Scientist: The target is a type II toxin-antitoxin system RelE/ParE family toxin from Candidatus Nomurabacteria: MNKVEFARDEVYNFLLSFDDETVAKILGDLELLSELGHLLRPPKSKIIRKDLYELRVMGKLSIRIFYAFYKNKIFILHAFVKKTQKTPKKELEKVINILKYLR

The starting design is a 92-residue minibinder: MTFFKVEIDAPKEKAEEVVEEFKKVFKVEVKRIGDRAVELSRDENSIIPDLLLLLRGGNPSVLARKADEELLKEAVERLKKKGYKVKVKELN

Structure prediction before any mutation:
Amino acid sequence: MNKVEFARDEVYNFLLSFDDETVAKILGDLELLSELGHLLRPPKSKIIRKDLYELRVMGKLSIRIFYAFYKNKIFILHAFVKKTQKTPKKELEKVINILKYLR
Amino acid sequence: MTFFKVEIDAPKEKAEEVVEEFKKVFKVEVKRIGDRAVELSRDENSIIPDLLLLLRGGNPSVLARKADEELLKEAVERLKKKGYKVKVKELN
């Protein structure tokens, strides 16, 4: 089991802000990520770039959770609700900046 | 992964009593008290809680994993013996 950490408390608080069914899906997918780590595969996980992954929570809302592996832990960096087919450029820029601080 | 949602027909002021019954049965401790949730965990160092008690919407509700179903049944029976009306739903 891989230890999951949140880069910032506001990301965790954001993920808990949804309705109960959505929160349950998020918790289940985070636990699956913790259990499988690098073994987590599409469609649940997508490689965005070297050292950056996207966890895809599916339900009545499409939630994207950016994460990275660092010092034998999984760091949850940023999350957003996907409202369009494309990941907004600003969301990607946010997570890339957060990733720089982690290193 | 499958969760149960436990809805307790009680005002949120009764949340402490609900938490105590779950602590006793699941052998968990309060890890964090947030604005709208109470996190219960066997391991205080784990970020992902074993149980999540939700306080939004007026009545307490608890998210529990299907893997803990037998413990959940025990906690629900304890709450019913205390006079609470309890509804359990499986979430997909």
């Amino acid at each position: 089991m891989n230890k999951v950490e949140f880069a910032r408390d506001e990301v965790y608080n954001f993920l808990l802000s949804f309705d109960d069914e959505t929160v349950a899906k998020i918790l289940g997918d985070l636990e699956l990520l913790s259990e499988l780590g690098h073994l987590l595969r599409p469609p649940k996980s997508k490689i965005i770039r070297k050292d950056l992954y996207e966890l895809r929570v599916m339900g009545k809302l499409s939630i994207r959770i950016f994460y990275a592996f660092y010092k034998n832990k999984i760091f949850i960096l940023h999350a957003f609700v996907k409202k369009t087919q494309k990941t907004p450029k600003k969301e990607l820029e946010k997570v890339i900046n957060i990733l720089k601080y982690l290193r | 992964m499958t969760f149960f949602k436990v809805e307790i027909d009680a005002p949120k002021e009764k949340a402490e009593e609900v938490v105590e019954e779950f602590k006793k049965v699941f052998k968990v401790e309060v890890k964090r008290i947030g604005d709208r949730a109470v996190e219960l965990s066997r391991d205080e160092n784990s970020i992902i809680p074993d149980l999540l008690l939700l306080l939004r919407g007026g009545n307490p509700s608890v998210l529990a994993r299907k893997a803990d179903e037998e413990l959940l049944k025990e906690a629900v029976e304890r709450l019913k013996k205390k006079g609470y009306k309890v509804k359990v739903k499986e979430l997909n």

Where do they meet?

Colleague: Mostly along the target's helices. Binder Phe3 and Leu63, both on strands, cover a nonpolar patch around target Ala24, while binder loop residues Ile47 and Ile48 reach target Val4, Phe6 and Leu30. Target Asp20 draws in binder Lys5, Arg56 and Ser61, and target Glu31 pairs with binder Arg65. These structures and all the binding outcomes are predictions, with no measurements behind them.

Scientist: What happens to the binder in the first trial, Arg32Val/Leu63Val?

Colleague: Predicted affinity is lower. On strand 5, the shorter Val63 still meets target Ala24 but no longer reaches Val23, and binder position 32 loses its faint contact with target Tyr12 and Asn13. Thinner nonpolar coverage may be the cost, though the mutations aren't separated.

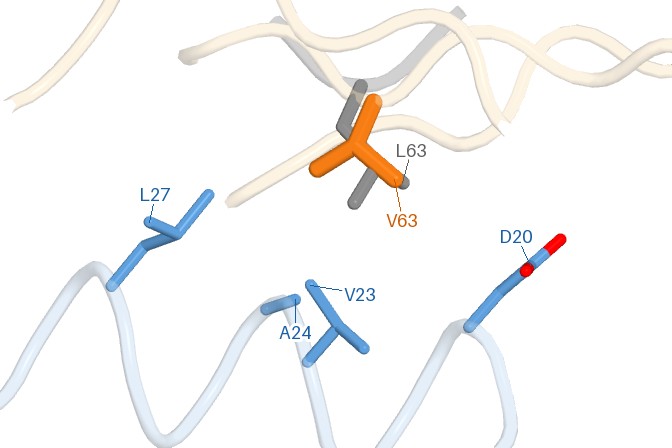
Leu63Val near target Val23 and Ala24, with the old side chain gray, the new one orange and target residues blue. Each close-up shows one of several predicted models, with close polar atoms joined by dashes; the text goes by what most predictions agree on, which may be fewer bonds.

Scientist: And Arg36Lys/Asn45Met/Arg56Lys/Leu91Tyr?

Colleague: It ranks lower than the start. Binder Lys56 preserves arginine's bonds and Tyr91 spreads over target Asp20, Glu21 and Ala24. However, binder position 36 loses its light contact, and Asn92 its backbone hydrogen bond to target Lys25. No single cause stands out.

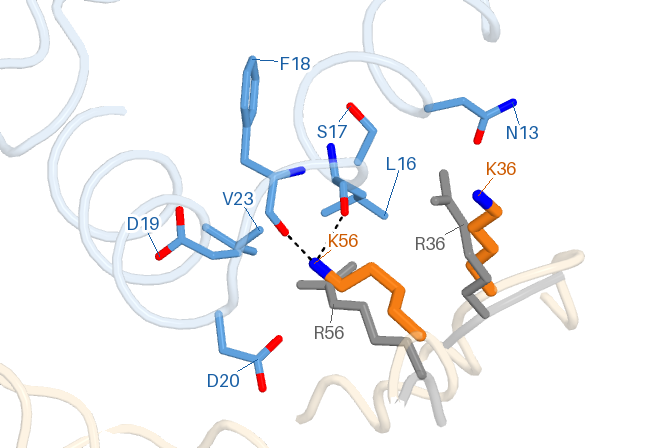
Arg56Lys and Arg36Lys with target Asn13, Leu16, Phe18 and Asp20.

Scientist: What about Lys5Asn/Glu7Lys, on the first strand?

Colleague: Predicted affinity increases, making this the best design so far. Binder Asn5 hydrogen-bonds to target Asp20, while Lys7 takes over the salt bridge from Lys5. Glu7 had no lasting contact, so the pair plausibly helps by removing a negative charge near the aspartate and giving it another partner.

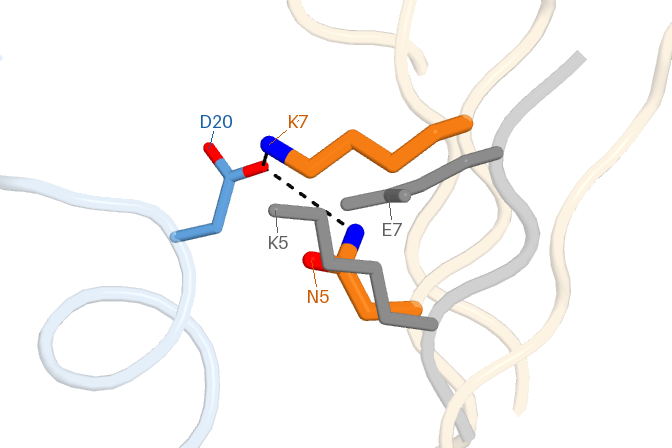
Lys5Asn and Glu7Lys beside target Asp20.

Scientist: Building on that, how does Ile47Phe/Ile48Trp fare?

Colleague: It is predicted to bind more weakly. Binder Phe47 still lies against target Val4 and Phe6, and Trp48 extends to target Glu31 and Ser34. Elsewhere, binder Leu52 leaves target Leu27, and binder Arg56 loses its hydrogen bond to target Leu16. The added bulk may shift how the binder sits.

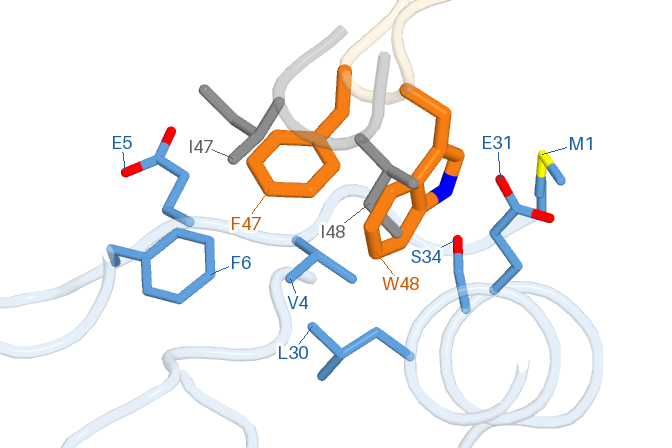
Ile48Trp and Ile47Phe among target Val4, Phe6, Leu30 and Glu31.

Scientist: What does Leu63Phe/Lys89Gly do?

Colleague: Predicted affinity decreases. Binder Phe63 adds contact with target Asp20 and Leu27, but binder Lys7 and Leu54 both let go of that aspartate. The ring may crowd its neighbors. Binder Lys89 had no stable target contact, though a flexible glycine could loosen its strand.

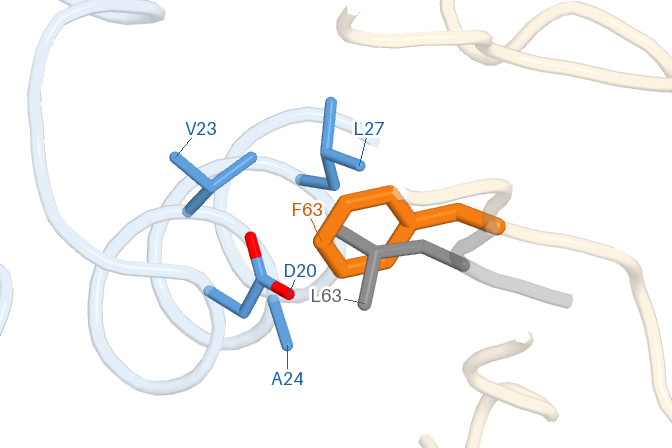
Leu63Phe facing target Asp20, Val23, Ala24 and Leu27.

Scientist: And Arg36Ile/Pro49Tyr/Leu52Thr/Arg56Leu?

Colleague: That ranks far lower. Binder Arg56 had a salt bridge to target Asp20 and hydrogen bonds to the target backbone at Leu16 and Phe18. A leucine side chain can make neither, and simply rests against target Ser17. That probably matters, but binder Thr52 also withdraws from target Leu27, and the mutations come together.

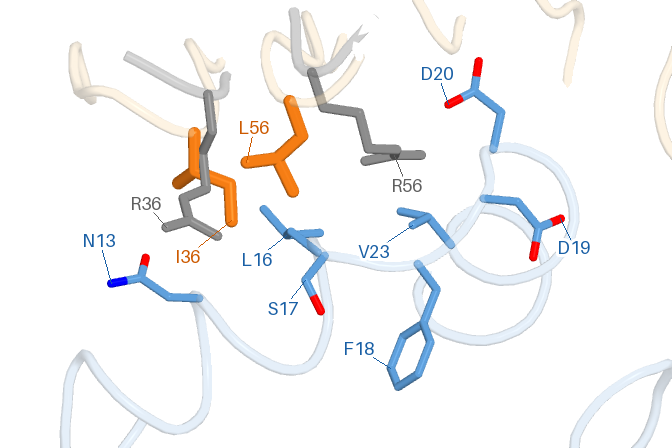
Arg56Leu and Arg36Ile with target Asn13, Leu16, Ser17, Phe18 and Asp20.

Scientist: How about Phe3Met/Leu54Lys/Arg56Met/Leu91Arg?

Colleague: Predicted affinity is far lower, and the binder can't be placed reliably, so its new contacts are unknown. It gives up the Phe3 ring over target Ala24, Leu27 and Gly28, along with the polar tip of binder Arg56, and gains charges in place of leucines. Any of these could contribute.

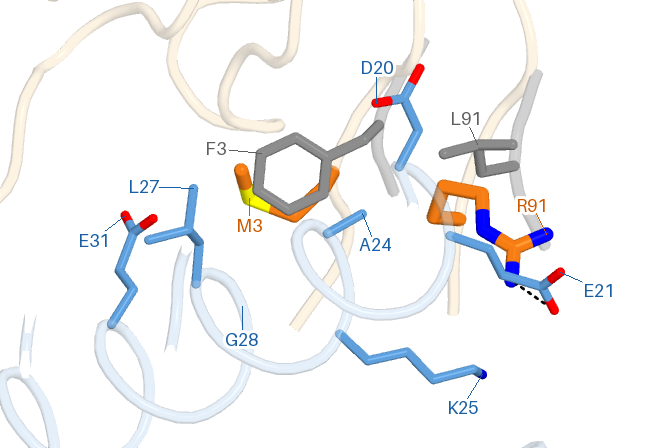
Phe3Met and Leu91Arg with target Glu21, Ala24, Leu27 and Gly28.

Scientist: What comes of Ile47Leu/Ser61Asn/Lys89Pro/Leu91Arg?

Colleague: It is predicted to bind much more weakly, again with no trustworthy arrangement of the complex. Binder Ser61 had hydrogen-bonded to target Asp20, and asparagine may fit that space poorly. Proline, lacking a backbone hydrogen bond donor, could also disrupt strand 6. Both explanations are conjecture.

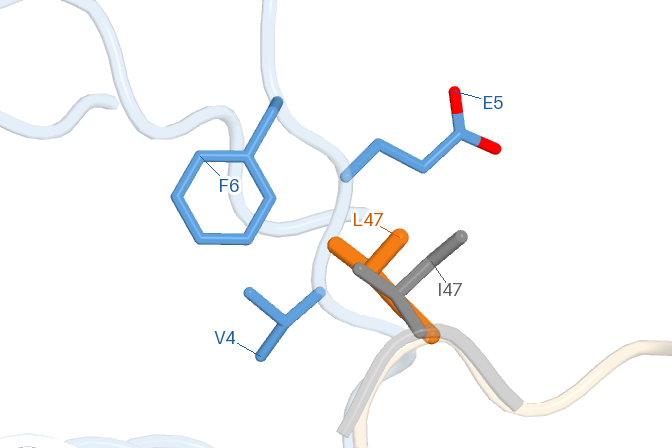
Ile47Leu beside target Val4, Glu5 and Phe6.

Scientist: And Ile48Leu/Arg56Glu?

Colleague: This ranks lower. Binder Glu56 keeps none of arginine's contacts, plausibly because target Asp20 repels it and it cannot donate hydrogen bonds to the backbone. Binder Leu48 stays on target Leu30 and exchanges Val4 for Glu31, with no separable effect.

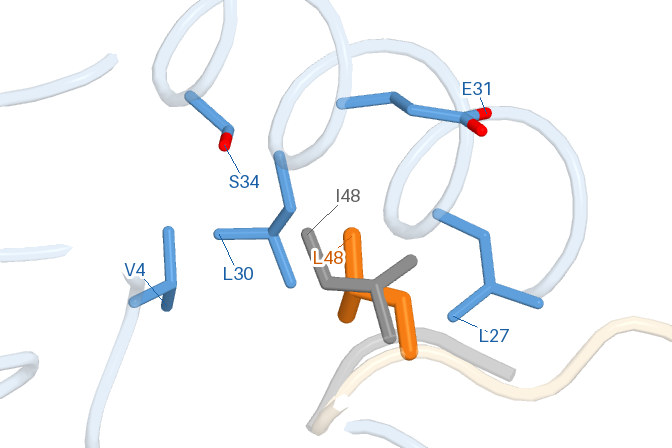
Ile48Leu near target Val4, Leu30 and Glu31.

Scientist: What happens with Ile47Phe/Leu53Met?

Colleague: It is predicted to bind more tightly and becomes the best design so far. Binder Phe47 retains target Val4 and Phe6 and also reaches Leu30, suggesting that a ring fills this nonpolar patch well. Binder Leu54 gains target Val23, and binder Lys89 pairs with target Glu21. Binder position 53 has no persistent target contact before or after, but could act indirectly. The earlier loss with Phe47 may therefore reflect its pairing with Trp48.

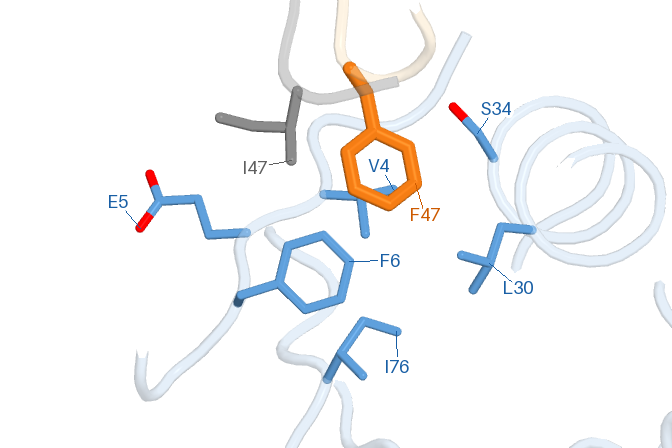
Ile47Phe among target Val4, Phe6, Leu30 and Ile76.

Scientist: From there, what does Arg36Ser/Glu39Val do on strand 3?

Colleague: Predicted affinity decreases. Binder Val39 still touches target Tyr12 but cannot accept its hydrogen bond as glutamate did, and binder Ser36 loses arginine's contact with target Asn13. Binder Phe47 also slips off target Val4 and Leu30, so this strand may help position the loop.

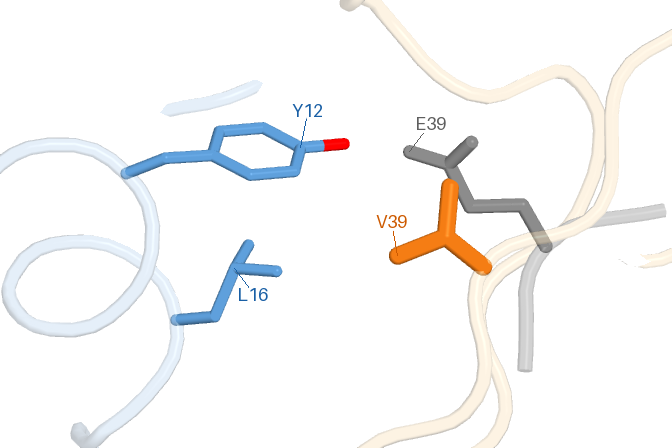
Glu39Val beside target Tyr12 and Leu16.

Scientist: How does Ile48Leu/Leu52Pro compare?

Colleague: It ranks lower. Binder Leu48 keeps the same partners as isoleucine, whereas Pro52 only grazes target Leu27, which leucine had covered. Lost nonpolar contact and a proline within strand 4 are both plausible causes.

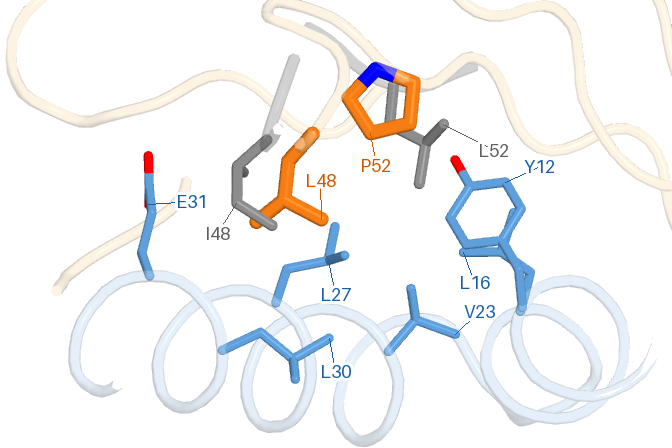
Ile48Leu and Leu52Pro with target Leu27, Leu30 and Glu31.

Scientist: And Met1Asn/Ala37Leu?

Colleague: Predicted affinity is much lower. Binder Met1 lay across target Gly28 and Glu31, and asparagine loses that hold. Binder Leu37 presses against target Leu16, but binder Ile48 and Leu52 leave target Leu27, and binder Leu54 leaves target Val23. Methionine may suit the surface that glycine leaves open, or the larger residue at 37 may prop the interface apart.

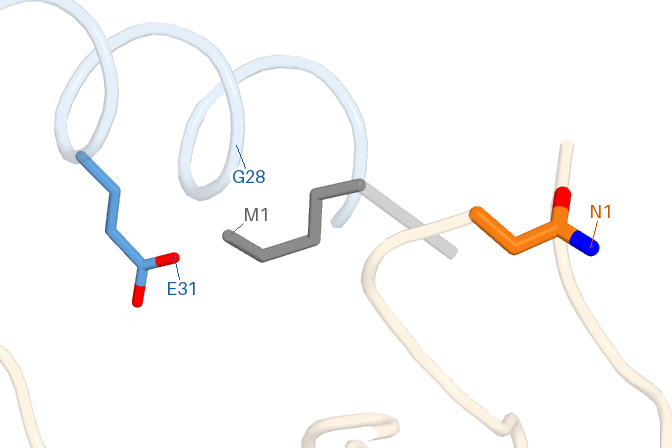
Met1Asn near target Gly28 and Glu31.

Scientist: What about Lys7Glu/Phe47Leu?

Colleague: The design is predicted to bind more weakly. Reversing the charge at binder position 7 removes its salt bridge to target Asp20. Binder Leu47 meets only target Glu5, abandoning Val4, Phe6 and Leu30. Either loss could account for the result.

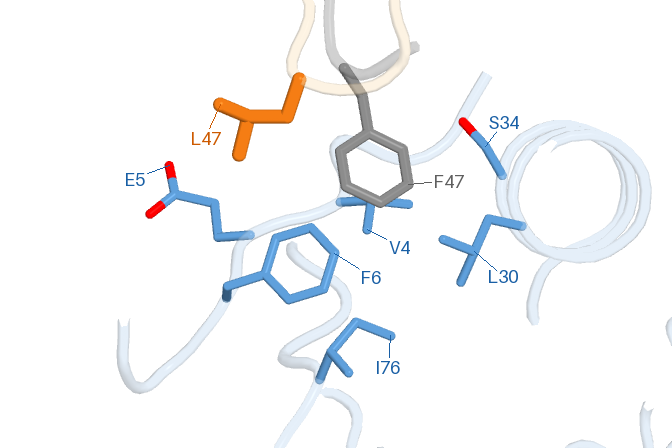
Phe47Leu with target Val4, Glu5, Phe6 and Leu30.

Scientist: How does Ile48Leu/Arg65Lys/Ala67Lys/Tyr84Phe fare?

Colleague: Predicted affinity is higher, and all four carry forward in the best design so far. Binder Leu48 keeps target Leu30 and Glu31 but loses Leu27, binder Lys65 preserves the salt bridge to target Glu31, and loop positions 67 and 84 make no lasting contact. Elsewhere, binder Arg36 gains a hydrogen bond to the backbone of target Asn13 and binder Leu52 reaches target Leu16, although the binder's Lys7 salt bridge goes. These mixed changes don't reveal which mutation helps.

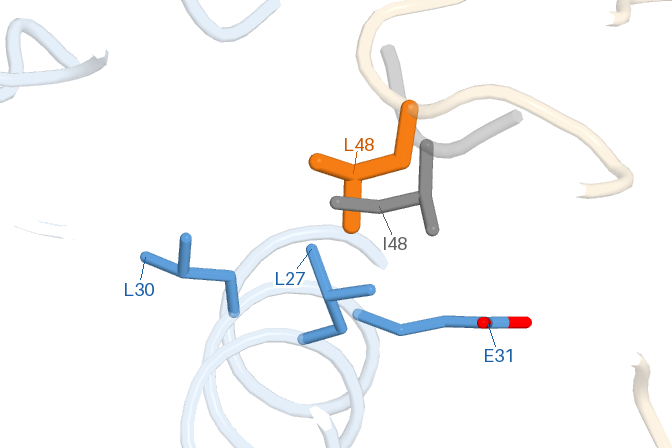
Ile48Leu beside target Leu27, Leu30 and Glu31.

Scientist: And Lys7Arg/Glu39Lys/Leu54Ala/Lys89Met?

Colleague: It ranks far lower. Binder Lys39 loses the hydrogen bond to target Tyr12, and binder Met89 cannot form the salt bridge with target Glu21. On strand 4, the small Ala54 gives up most of leucine's contact with target Asp20 and Val23. Losses across the interface probably add up.

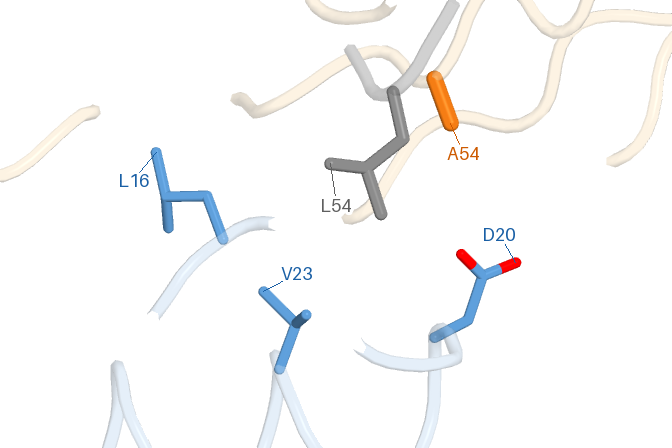
Leu54Ala near target Leu16, Asp20 and Val23.

Scientist: What does Glu39Lys/Leu91Tyr give?

Colleague: Lower predicted affinity. Binder Tyr91 extends from target Glu21 onto Asp20 and Ala24, but binder Lys39 only brushes target Tyr12, and binder Phe47 leaves target Val4 and Leu30. Each replacement of binder Glu39 coincides with that ring shifting, which suggests an anchoring role for its hydrogen bond.

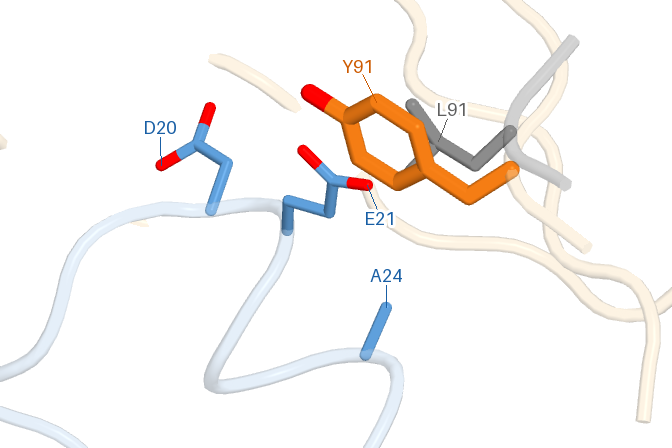
Leu91Tyr facing target Asp20, Glu21 and Ala24.

Scientist: And Phe47Ile/Leu54Phe?

Colleague: Predicted affinity decreases. Binder Ile47 keeps target Phe6 but loses Val4 and Leu30. Binder Phe54 has the same partners as leucine, while binder Leu52 leaves target Leu27. The binder's Lys7 salt bridge returns, but apparently doesn't offset the reduced nonpolar contact.

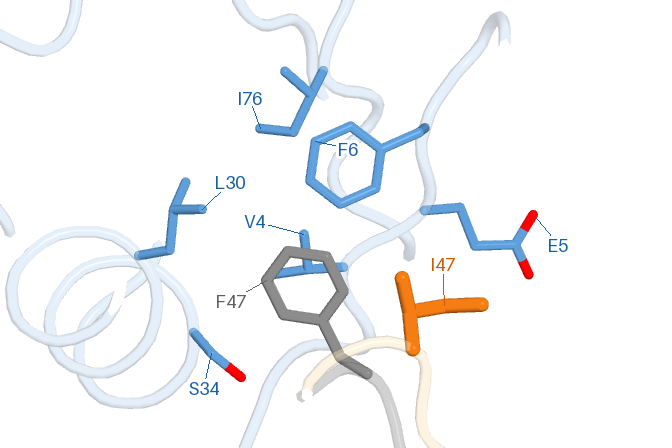
Phe47Ile among target Val4, Phe6 and Leu30.

Scientist: Which design is best overall?

Colleague: The one carrying Lys5Asn/Glu7Lys/Ile47Phe/Ile48Leu/Leu53Met/Arg65Lys/Ala67Lys/Tyr84Phe. It ranks far higher than the start, and its interface is predicted with confidence.

Its sequence is: MTFFNVKIDAPKEKAEEVVEEFKKVFKVEVKRIGDRAVELSRDENSFLPDLLMLLRGGNPSVLAKKKDEELLKEAVERLKKKGFKVKVKELN

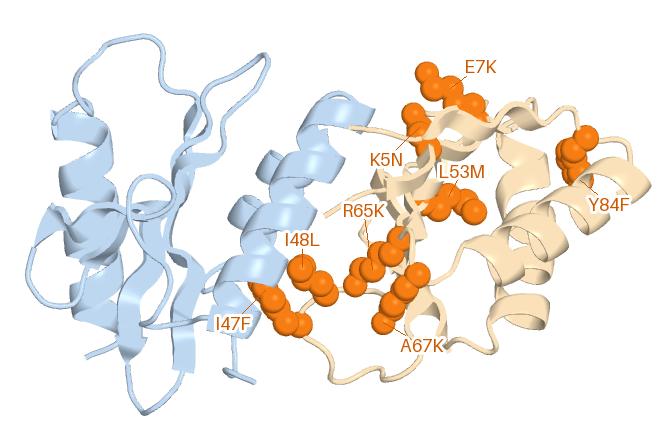
The whole final complex, with the target pale blue, the binder pale orange and side chains that differ from the start as orange spheres.

Scientist: So what does this target want from a binder?

Colleague: The predictions favor continuous nonpolar coverage bordered by well-placed polar groups. On the binder, that means an aromatic Phe47 over target Val4, Phe6 and Leu30, with a medium aliphatic residue beside it at 48. Binder Met1, Phe3, Leu52, Leu54 and Leu63 cover the target's helical surface around Leu16, Val23, Ala24, Leu27 and Gly28.

Around target Asp20, they favor hydrogen bond donors and positive charge, supplied by binder Asn5, Ser61 and Arg56, the last also holding the target backbone. The binder's Lys7 salt bridge appears dispensable. Binder Glu39 accepts a hydrogen bond from target Tyr12, binder Arg36 donates one to the backbone of target Asn13, and binder Lys65 and Lys89 complement target Glu31 and Glu21.

They disfavor designs with a nonpolar or acidic residue at binder position 56, valine or lysine at 39, prolines in strands, or shortened nonpolar side chains at the interface. Extra bulk is no guarantee either, since designs with binder Trp48, Phe63 or Tyr91 touch more of the target at those positions yet rank lower. Because every trial combines mutations, these preferences for individual positions remain inferences.